The binder covers a mostly helical surface of a DUF7674 domain-containing protein from Bacillota, where tyrosines, aliphatic side chains and small polar residues lie among charged groups. It is a 69-residue minibinder that presents two helices to this surface. Every structure and effect described here is a prediction, with no binding measurements behind it.

Target sequence: MSKKSEEFFRIMLDFLPSAEDEYRESIEYYGEVLETIIIERVFMPKIIKLLSEEKNINLLESIFKYFEEVSTDKDVHLKSIFSTTVLEVLGNDRLILGTAQKYMGTKTIRLQIEADRALGRI

Starting binder, the first parent sequence: DEDDEDDEDERERFALAVLDLLAKKIDEFEKFIDSKEESGDESEDVEKMIEFFQEEIEEFAELAEELLQ

The two are predicted to dock like this:
């Protein structure tokens, strides 16, 4: 796992402390970090819940401010993980995507549009 | 300020990174499904998870091909 990926997971766990038990159990079982599985099956359900409820606005703003930092990173490896996991999941539901776009910065919106066009969604 | 060639190089690097990531997604998903089968976790969603994953992989493979054209 790269240094950028390690930082991404540390920051996401700080935002989503309820995910820590699932994260630790996954590593204990597999002996490694299954990065795409953790993002799509542990982190994203919690982010989608935050978006659907919009009760914790400050947390959503903080998360998407960090997503903008990821979207502007020149390291394409982290951006490709982010685009093919986080943004792919957000694009699966028009209502969730519409809500998420209220918090997205300009670079994140651009990456989302590129992913959605390639997937035939727009 | 860099010119348009830097943008084209970045798109190619991104496309190649997406291809590497697809291989990673396949490997990780296989491990995940194997663990569900080994534990005897018979949640009825395993077949649906496989179907959604296959669609996702096909769509991102098409993306990588378009970016590399």
């Amino acid at each position: 796992m790269s240094k950028k990926s390690e930082e991404f997971f540390r920051i996401m766990l700080d935002f989503l402390p309820s995910a820590e038990d699932e994260y630790r159990e996954s590593i204990e079982y597999y002996g490694e970090v299954l990065e795409t599985i953790i993002i799509e099956r542990v982190f994203m359900p919690k982010i989608i819940k935050l978006l659907s409820e919009e009760k914790n606005i400050n947390l959503l703003e903080s998360i998407f401010k960090y997503f903008e930092e990821v979207s502007t990173d020149k390291d394409v490896h982290l951006k490709s993980i982010f685009s093919t996991t986080v943004l792919e999941v957000l694009g699966n539901d028009r209502l969730i995507l519409g809500t998420a776009q209220k918090y997205m910065g300009t670079k994140t919106i651009r990456l989302q549009i590129e992913a959605d066009r390639a997937l035939g969604r727009i | 300020d860099e010119d348009d060639e830097d943008d084209e190089d970045e798109r190619e690097r991104f496309a190649l990174a997406v291809l590497d990531l697809l291989a990673k997604k396949i490997d990780e998903f296989e491990k995940f499904i194997d663990s569900k089968e080994e534990s005897g976790d018979e949640s009825e969603d395993v077949e649906k998870m496989i179907e959604f994953f296959q669609e996702e992989i096909e769509e991102f493979a098409e993306l990588a091909e378009e970016l590399l054209q």

Binder Ser35 rests against the target's Tyr29 and Tyr30 and hydrogen-bonds to the latter. Is it true that S35A would impair recognition? Not true: predicted recognition improves, and this variant becomes the parent sequence. Alanine still meets both rings, suggesting that a small nonpolar group suits them and the hydrogen bond is dispensable.

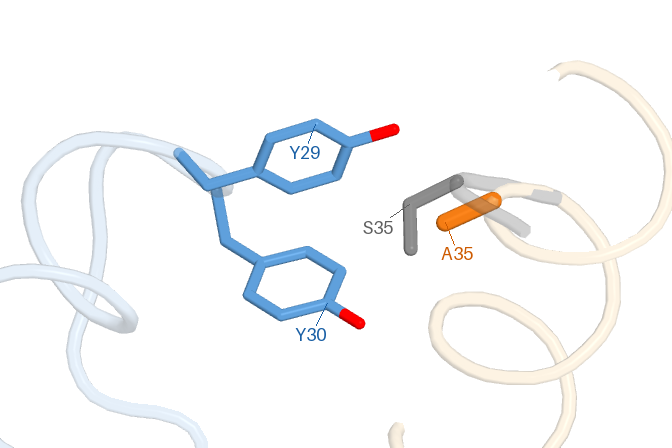
S35A beside target Tyr29 and Tyr30, with the old side chain gray, the new one orange and target residues blue. These views use one predicted model apiece and draw its polar contacts as dashes; the discussion ignores those that don't recur across predictions.

Binder Arg13 and Ala17 touch target Val76, while Glu56 lies near the target's like-charged Glu40 and Glu88. What does R13Y/A17P/E56K do to binding? It weakens predicted binding. The binder adopts another pose, with Pro17 against target Arg41. Proline may distort the first helix, though the three effects cannot be separated.

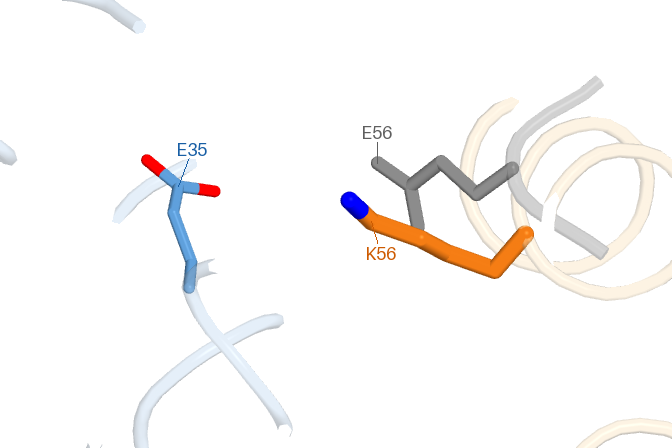
E56K near target Glu35, with the old binder laid onto the new pose.

Binder Phe14 contacts target Lys79, Ser80 and Ser83; Phe32 contacts target Ile37 and Arg41; and Glu56 meets target Glu88. Should F14W/F32L/E56Q be considered a gain-of-binding variant? No, it is predicted to lose heavily. No reliable complex emerges, so contacts cannot show which mutation is responsible.

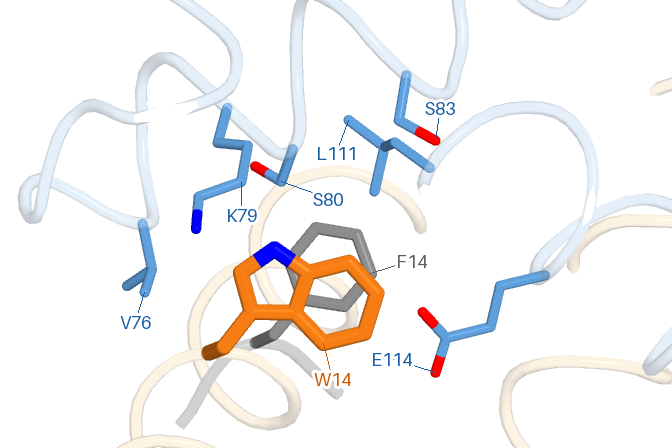
F14W laid onto the earlier pose, among target Val76, Lys79, Ser80, Ser83, Leu111 and Glu114.

Binder Val18 touches target Thr84, Glu56 meets target Glu88, and Glu59 contacts target Leu119 and Arg121. Would V18P/E56K/E59R impair recognition? Yes, modelled recognition suffers. In an altered pose, Lys56 and Arg59 form salt bridges with target Glu35 and Glu32, respectively. The charge reversals may draw the binder elsewhere, or proline may disturb its helix.

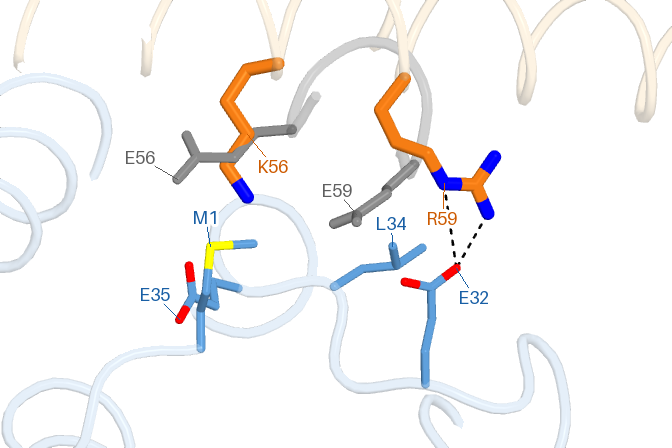
E56K/E59R near target Glu32, Leu34 and Glu35, with the old binder laid onto the new pose.

Binder Glu28 lies against target Leu34, hydrogen-bonding to the backbone of target Glu35 and Thr36 and to the Thr36 side chain. How does E28D affect binding? Predicted binding weakens sharply, and the binder cannot be placed with confidence. Aspartate keeps the charge but is one carbon shorter, which may matter in this parent sequence.

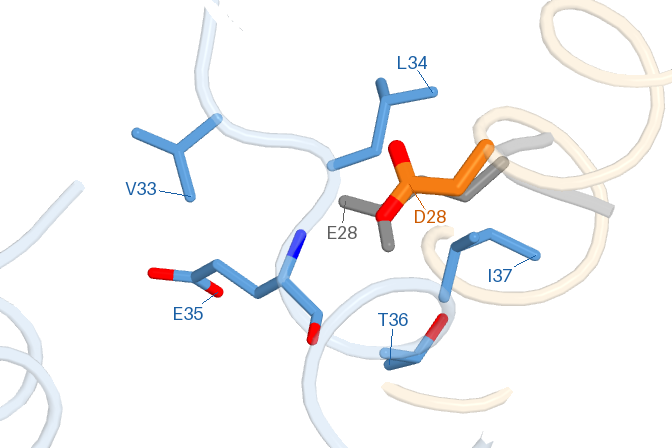
E28D beside the target stretch from Val33 to Ile37.

Binder Ala17 sits against target Val76. Does A17I count as a gain-of-binding variant? No, the computed loss is large, with no dependable pose. A branched side chain probably needs more room than this spot offers.

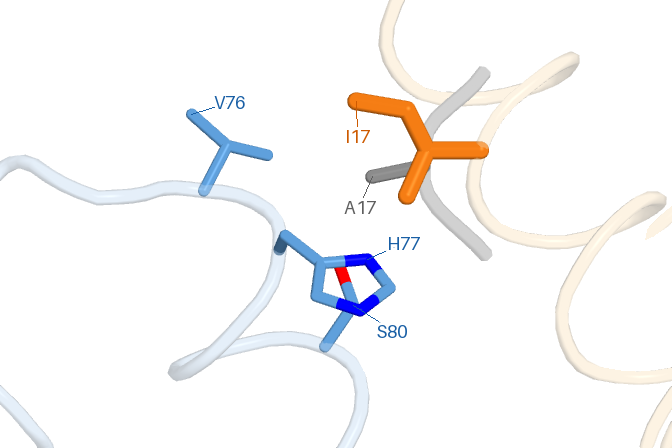
A17I near target Val76, His77 and Ser80.

Binder Asp1 has no lasting target contact, Val18 touches target Thr84, and Leu21 meets target Ser80 and Ile81. Is D1N/V18L/L21A expected to impair recognition? No, predicted recognition improves greatly, giving a new parent sequence. Ala21 keeps both neighbors, Leu18 gains contact and a backbone hydrogen bond with target Ser80, and binder Lys24 reaches target Thr36 and Ile81. Less bulk at position 21 may let the helix settle closer, although no mutation is isolated.

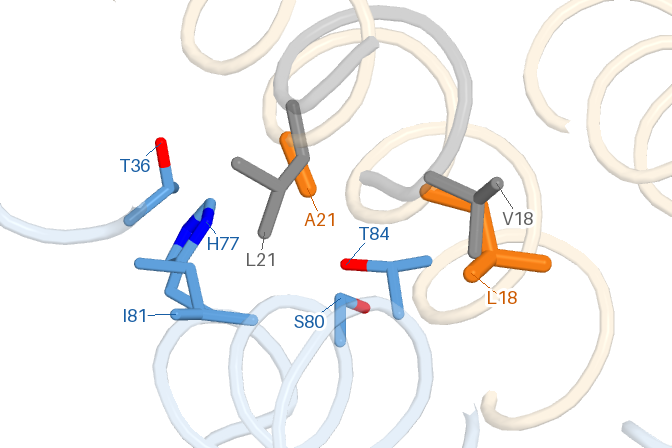
L21A and V18L near target Thr36, His77, Ser80, Ile81 and Thr84.

Binder Phe32 leans on target Ile37 and Arg41. What does F32L alone do to binding? Nothing notable: predicted binding holds steady, and the parent sequence stays. Leucine reaches the same partners, so an aromatic ring seems unnecessary.

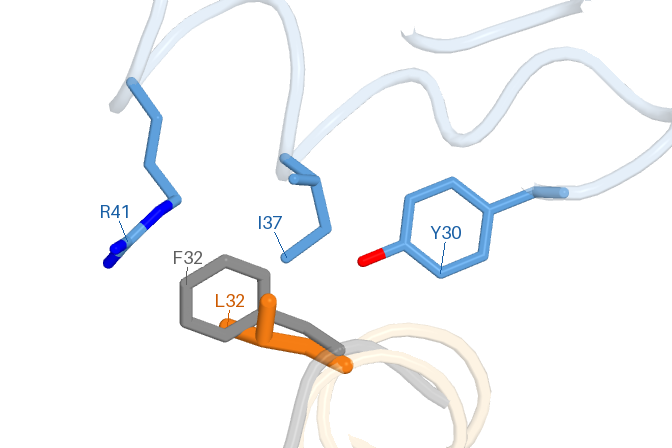
F32L beside target Tyr30, Ile37 and Arg41.

Binder Ala17 now touches target Val76 and His77, Glu56 meets target Glu88 and Leu119, and Leu67 grazes target Glu114. Should A17R/E56I/L67S be considered a gain-of-binding variant? No, predicted binding drops steeply. Arg17 and Ile56 keep those neighbors, but Ser67 has no steady partner and binder Leu18 loses target Ser80. Crowding at position 17 would fit the A17I result, though the other mutations may contribute.

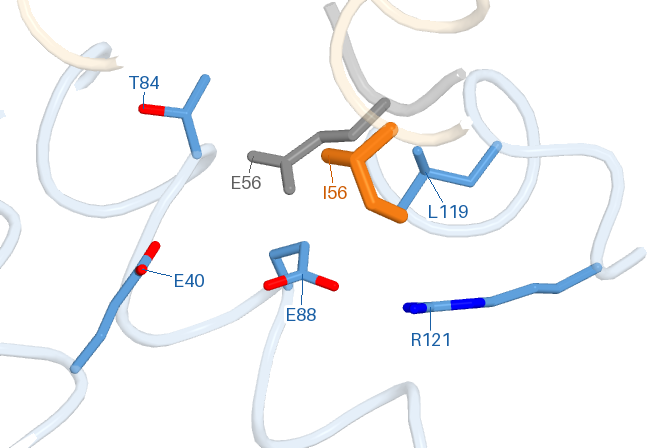
E56I among target Glu40, Thr84, Glu88, Leu119 and Arg121.

Binder Phe14 covers target Val76, Lys79 and Ser80, Phe29 brushes target Ile37, and Glu56 adjoins target Glu88 and Leu119. Is it true that F14N/F29W/E56Y would impair recognition? True, and severely so in the prediction. Trp29 rests on target Ile37, but Asn14 and Tyr56 only skim target Val76 and Glu88, respectively. Losing the large ring at position 14 is one plausible cause.

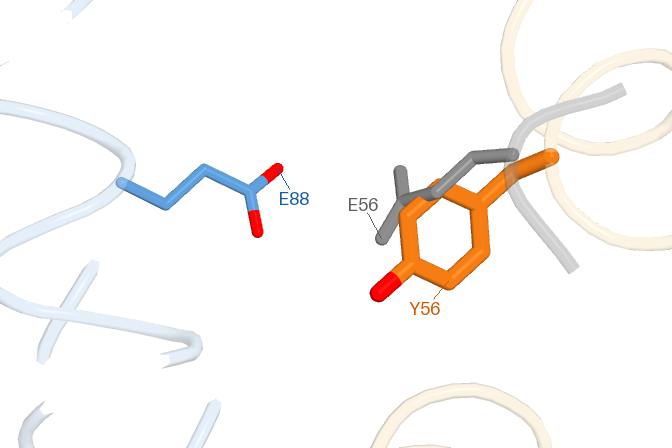
E56Y near target Glu88, with the old binder laid onto the new pose.

Binder Ala21 meets target Ser80 and Ile81, and Phe29 brushes target Ile37. Binder Lys25 forms a salt bridge with target Glu40 and a hydrogen bond to the target's Thr84 backbone. What does A21I/K25R/F29E do to binding? It greatly weakens predicted binding, leaving no trustworthy pose. Added bulk at 21, a reshaped cation at 25 or a charge replacing the ring at 29 could each be responsible.

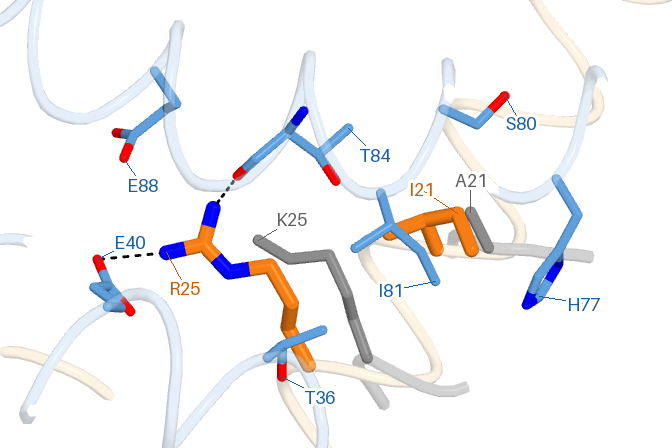
K25R and A21I near target Thr36, Glu40, Ser80, Ile81 and Thr84.

Binder Glu28 still hydrogen-bonds to target Glu35 and Thr36. Is E28D a gain-of-binding variant in the present parent sequence? No, predicted binding is neutral, and the mutation is not adopted. Aspartate preserves the hydrogen bonds this time. The contrast with its earlier result suggests that tolerance of the shorter acid depends on the rest of the helix.

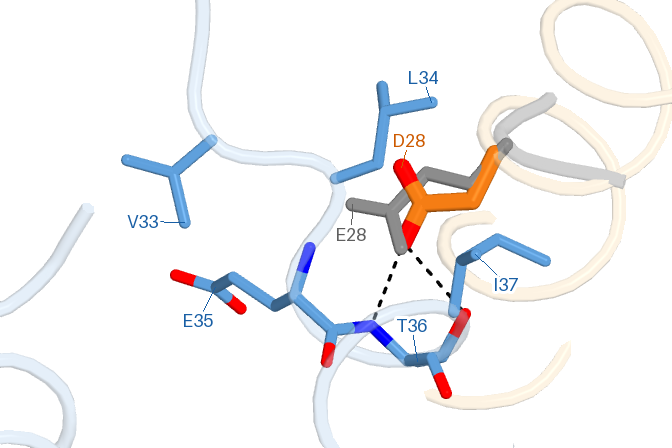
E28D alongside target Leu34, Glu35, Thr36 and Ile37.

On the second helix, binder Glu59 touches target Leu119; Phe60 meets target Thr84, Glu88, Ala115 and Leu119; and Leu63 meets target Glu114 and Ala118. Would E59R/F60Y/L63Y impair recognition? No, computed recognition stays level, so the parent sequence stands. Arg59 and Tyr60 hydrogen-bond to the target backbone at Leu119 and Ser83, and Tyr63 bonds to target Glu114. Binder Arg13 and Leu18 each lose a hydrogen bond, perhaps offsetting these additions.

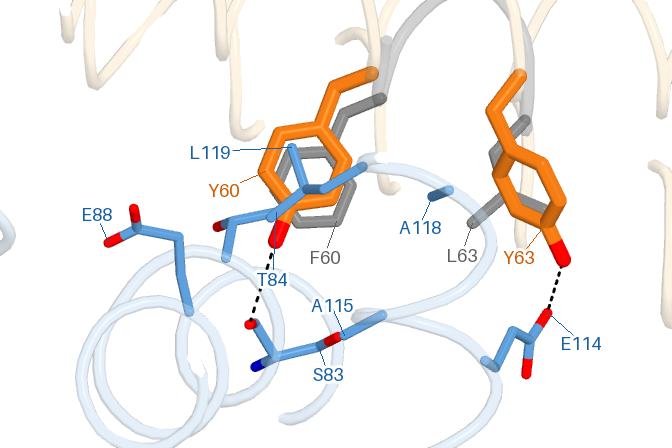
F60Y and L63Y near target Ser83, Thr84, Glu88, Glu114, Ala118 and Leu119.

Binder Phe14 lies over target Val76, Lys79 and Ser80, Glu28 bonds to target Glu35 and Thr36, and Phe32 meets target Ile37 and Arg41. What does F14W/E28D/F32L do to binding? It strengthens predicted binding, and all three mutations enter the parent sequence. Trp14 extends to target Ser83, Leu111 and Glu114, and can use its ring NH for the new hydrogen bond to Glu114. Asp28 keeps its bonds, and Leu32 meets target Tyr30 and Ile37. Since E28D and F32L were individually neutral on the same background, tryptophan is the likeliest contributor, although it did not rescue F14W/F32L/E56Q earlier.

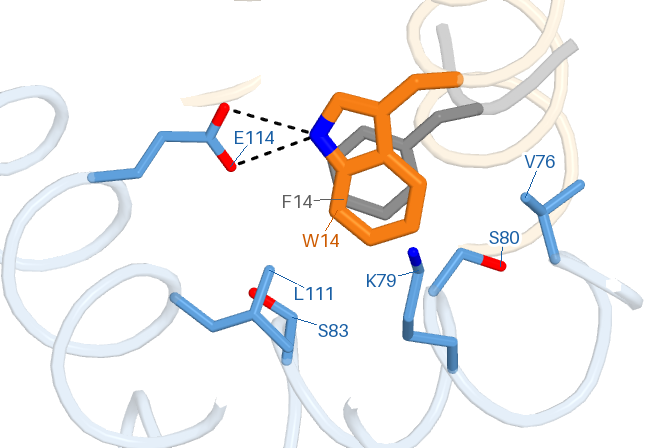
F14W among target Val76, Lys79, Ser80, Ser83, Leu111 and Glu114.

Binder Leu32 rests against target Tyr30 and Ile37. Should L32Q be considered a gain-of-binding variant? No, it loses a great deal of predicted binding. Glutamine keeps both neighbors and even hydrogen-bonds to Tyr30, but that probably cannot repay the cost of putting a polar amide against a hydrophobic patch.

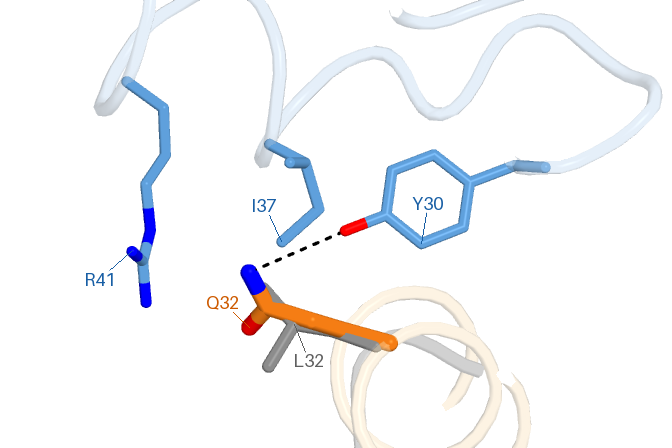
L32Q near target Tyr30, Ile37 and Arg41.

Starting again from binder Leu32 against target Tyr30 and Ile37, would L32F impair recognition? No, modelled recognition is about the same, and leucine stays. Phenylalanine returns to target Ile37 and Arg41, supporting the idea that either hydrophobic residue serves here.

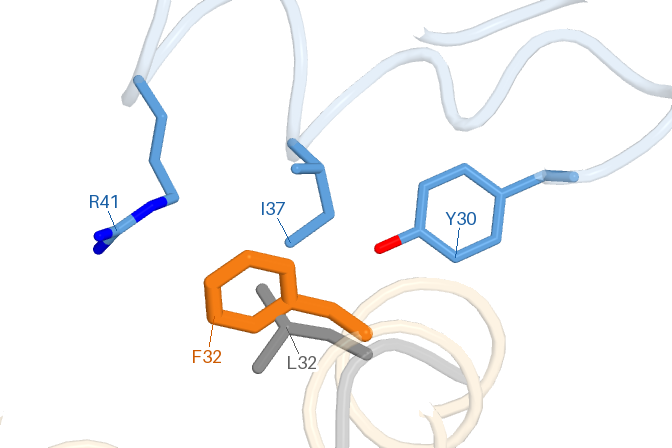
L32F beside target Tyr30, Ile37 and Arg41.

Binder Lys24 touches target Thr36 and forms a salt bridge with target Glu35. What does K24P do to binding? Predicted binding falls sharply, and no convincing complex forms. Proline removes the positive charge and a backbone NH needed for helical hydrogen bonding, and either loss could explain the result.

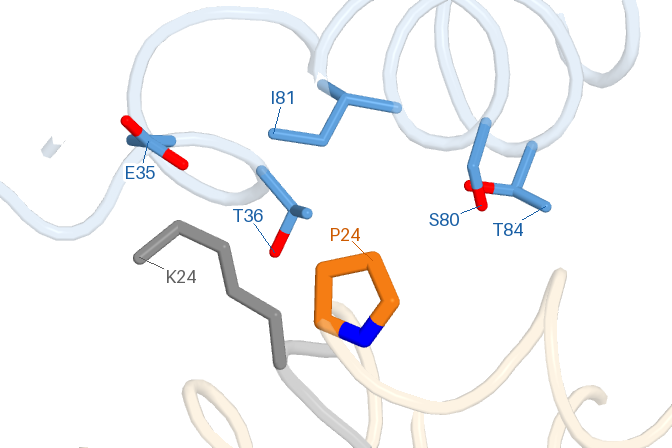
K24P near target Glu35, Thr36, Ser80, Ile81 and Thr84.

Binder Glu59 lies against target Leu119. Does E59K qualify as a gain-of-binding variant? No, predicted binding is neutral, and the parent sequence is retained. Lysine keeps the contact and adds a hydrogen bond to the Leu119 backbone, so this position appears to accept either charge.

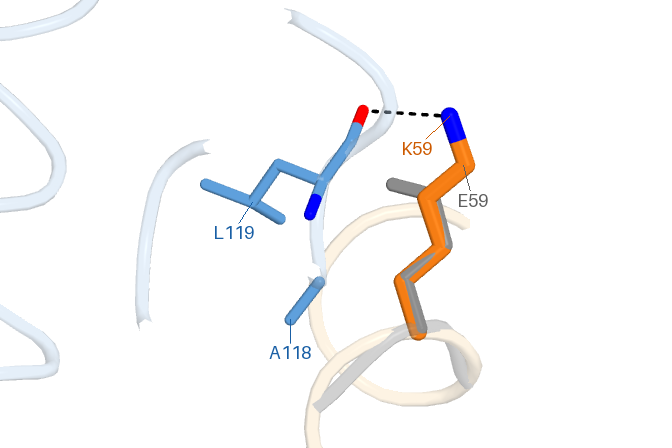
E59K beside target Ala118 and Leu119.

The best design overall carries D1N/F14W/V18L/L21A/E28D/F32L/S35A. Its interface is modelled with confidence, and it is predicted to bind far better than the starting binder.

Final sequence: NEDDEDDEDERERWALALLDALAKKIDDFEKLIDAKEESGDESEDVEKMIEFFQEEIEEFAELAEELLQ

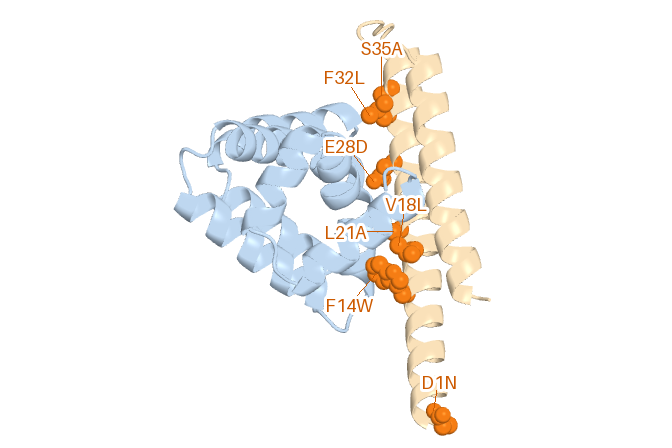
The final complex, with the target pale blue, the binder pale orange and side chains that differ from the start as orange spheres.

What does this target want from a binder? The predictions favor an unbroken first helix carrying most of the interface. Position 14 suits a large aromatic residue, apparently tryptophan, spanning target Val76 to Glu114. Small residues suit positions 17 and 21 near target Ser80, with Ala21 favored in the company of Leu18. Alanine also suits position 35 against the target's tyrosines, while position 32 calls for leucine or phenylalanine against target Ile37.

Between these sites, the favored designs keep binder Lys24 and Lys25 paired with target Glu35 and Glu40, and an acid at 28 bonding to the target's Glu35 and Thr36 backbone. Glutamate is the safer acid, since aspartate depends on its background. The second helix covers target Ala118 and Leu119 and tolerates the changes tried at 59, 60 and 63.

The predictions argue against proline in the first helix, bulk at 17 and a polar amide at 32, and more tentatively against a small polar residue at 14 or bulk at 21. Every variant replacing binder Glu56 fares worse despite its acidic neighbors, though always alongside other mutations. An extra hydrogen bond is not by itself a reason to expect tighter binding.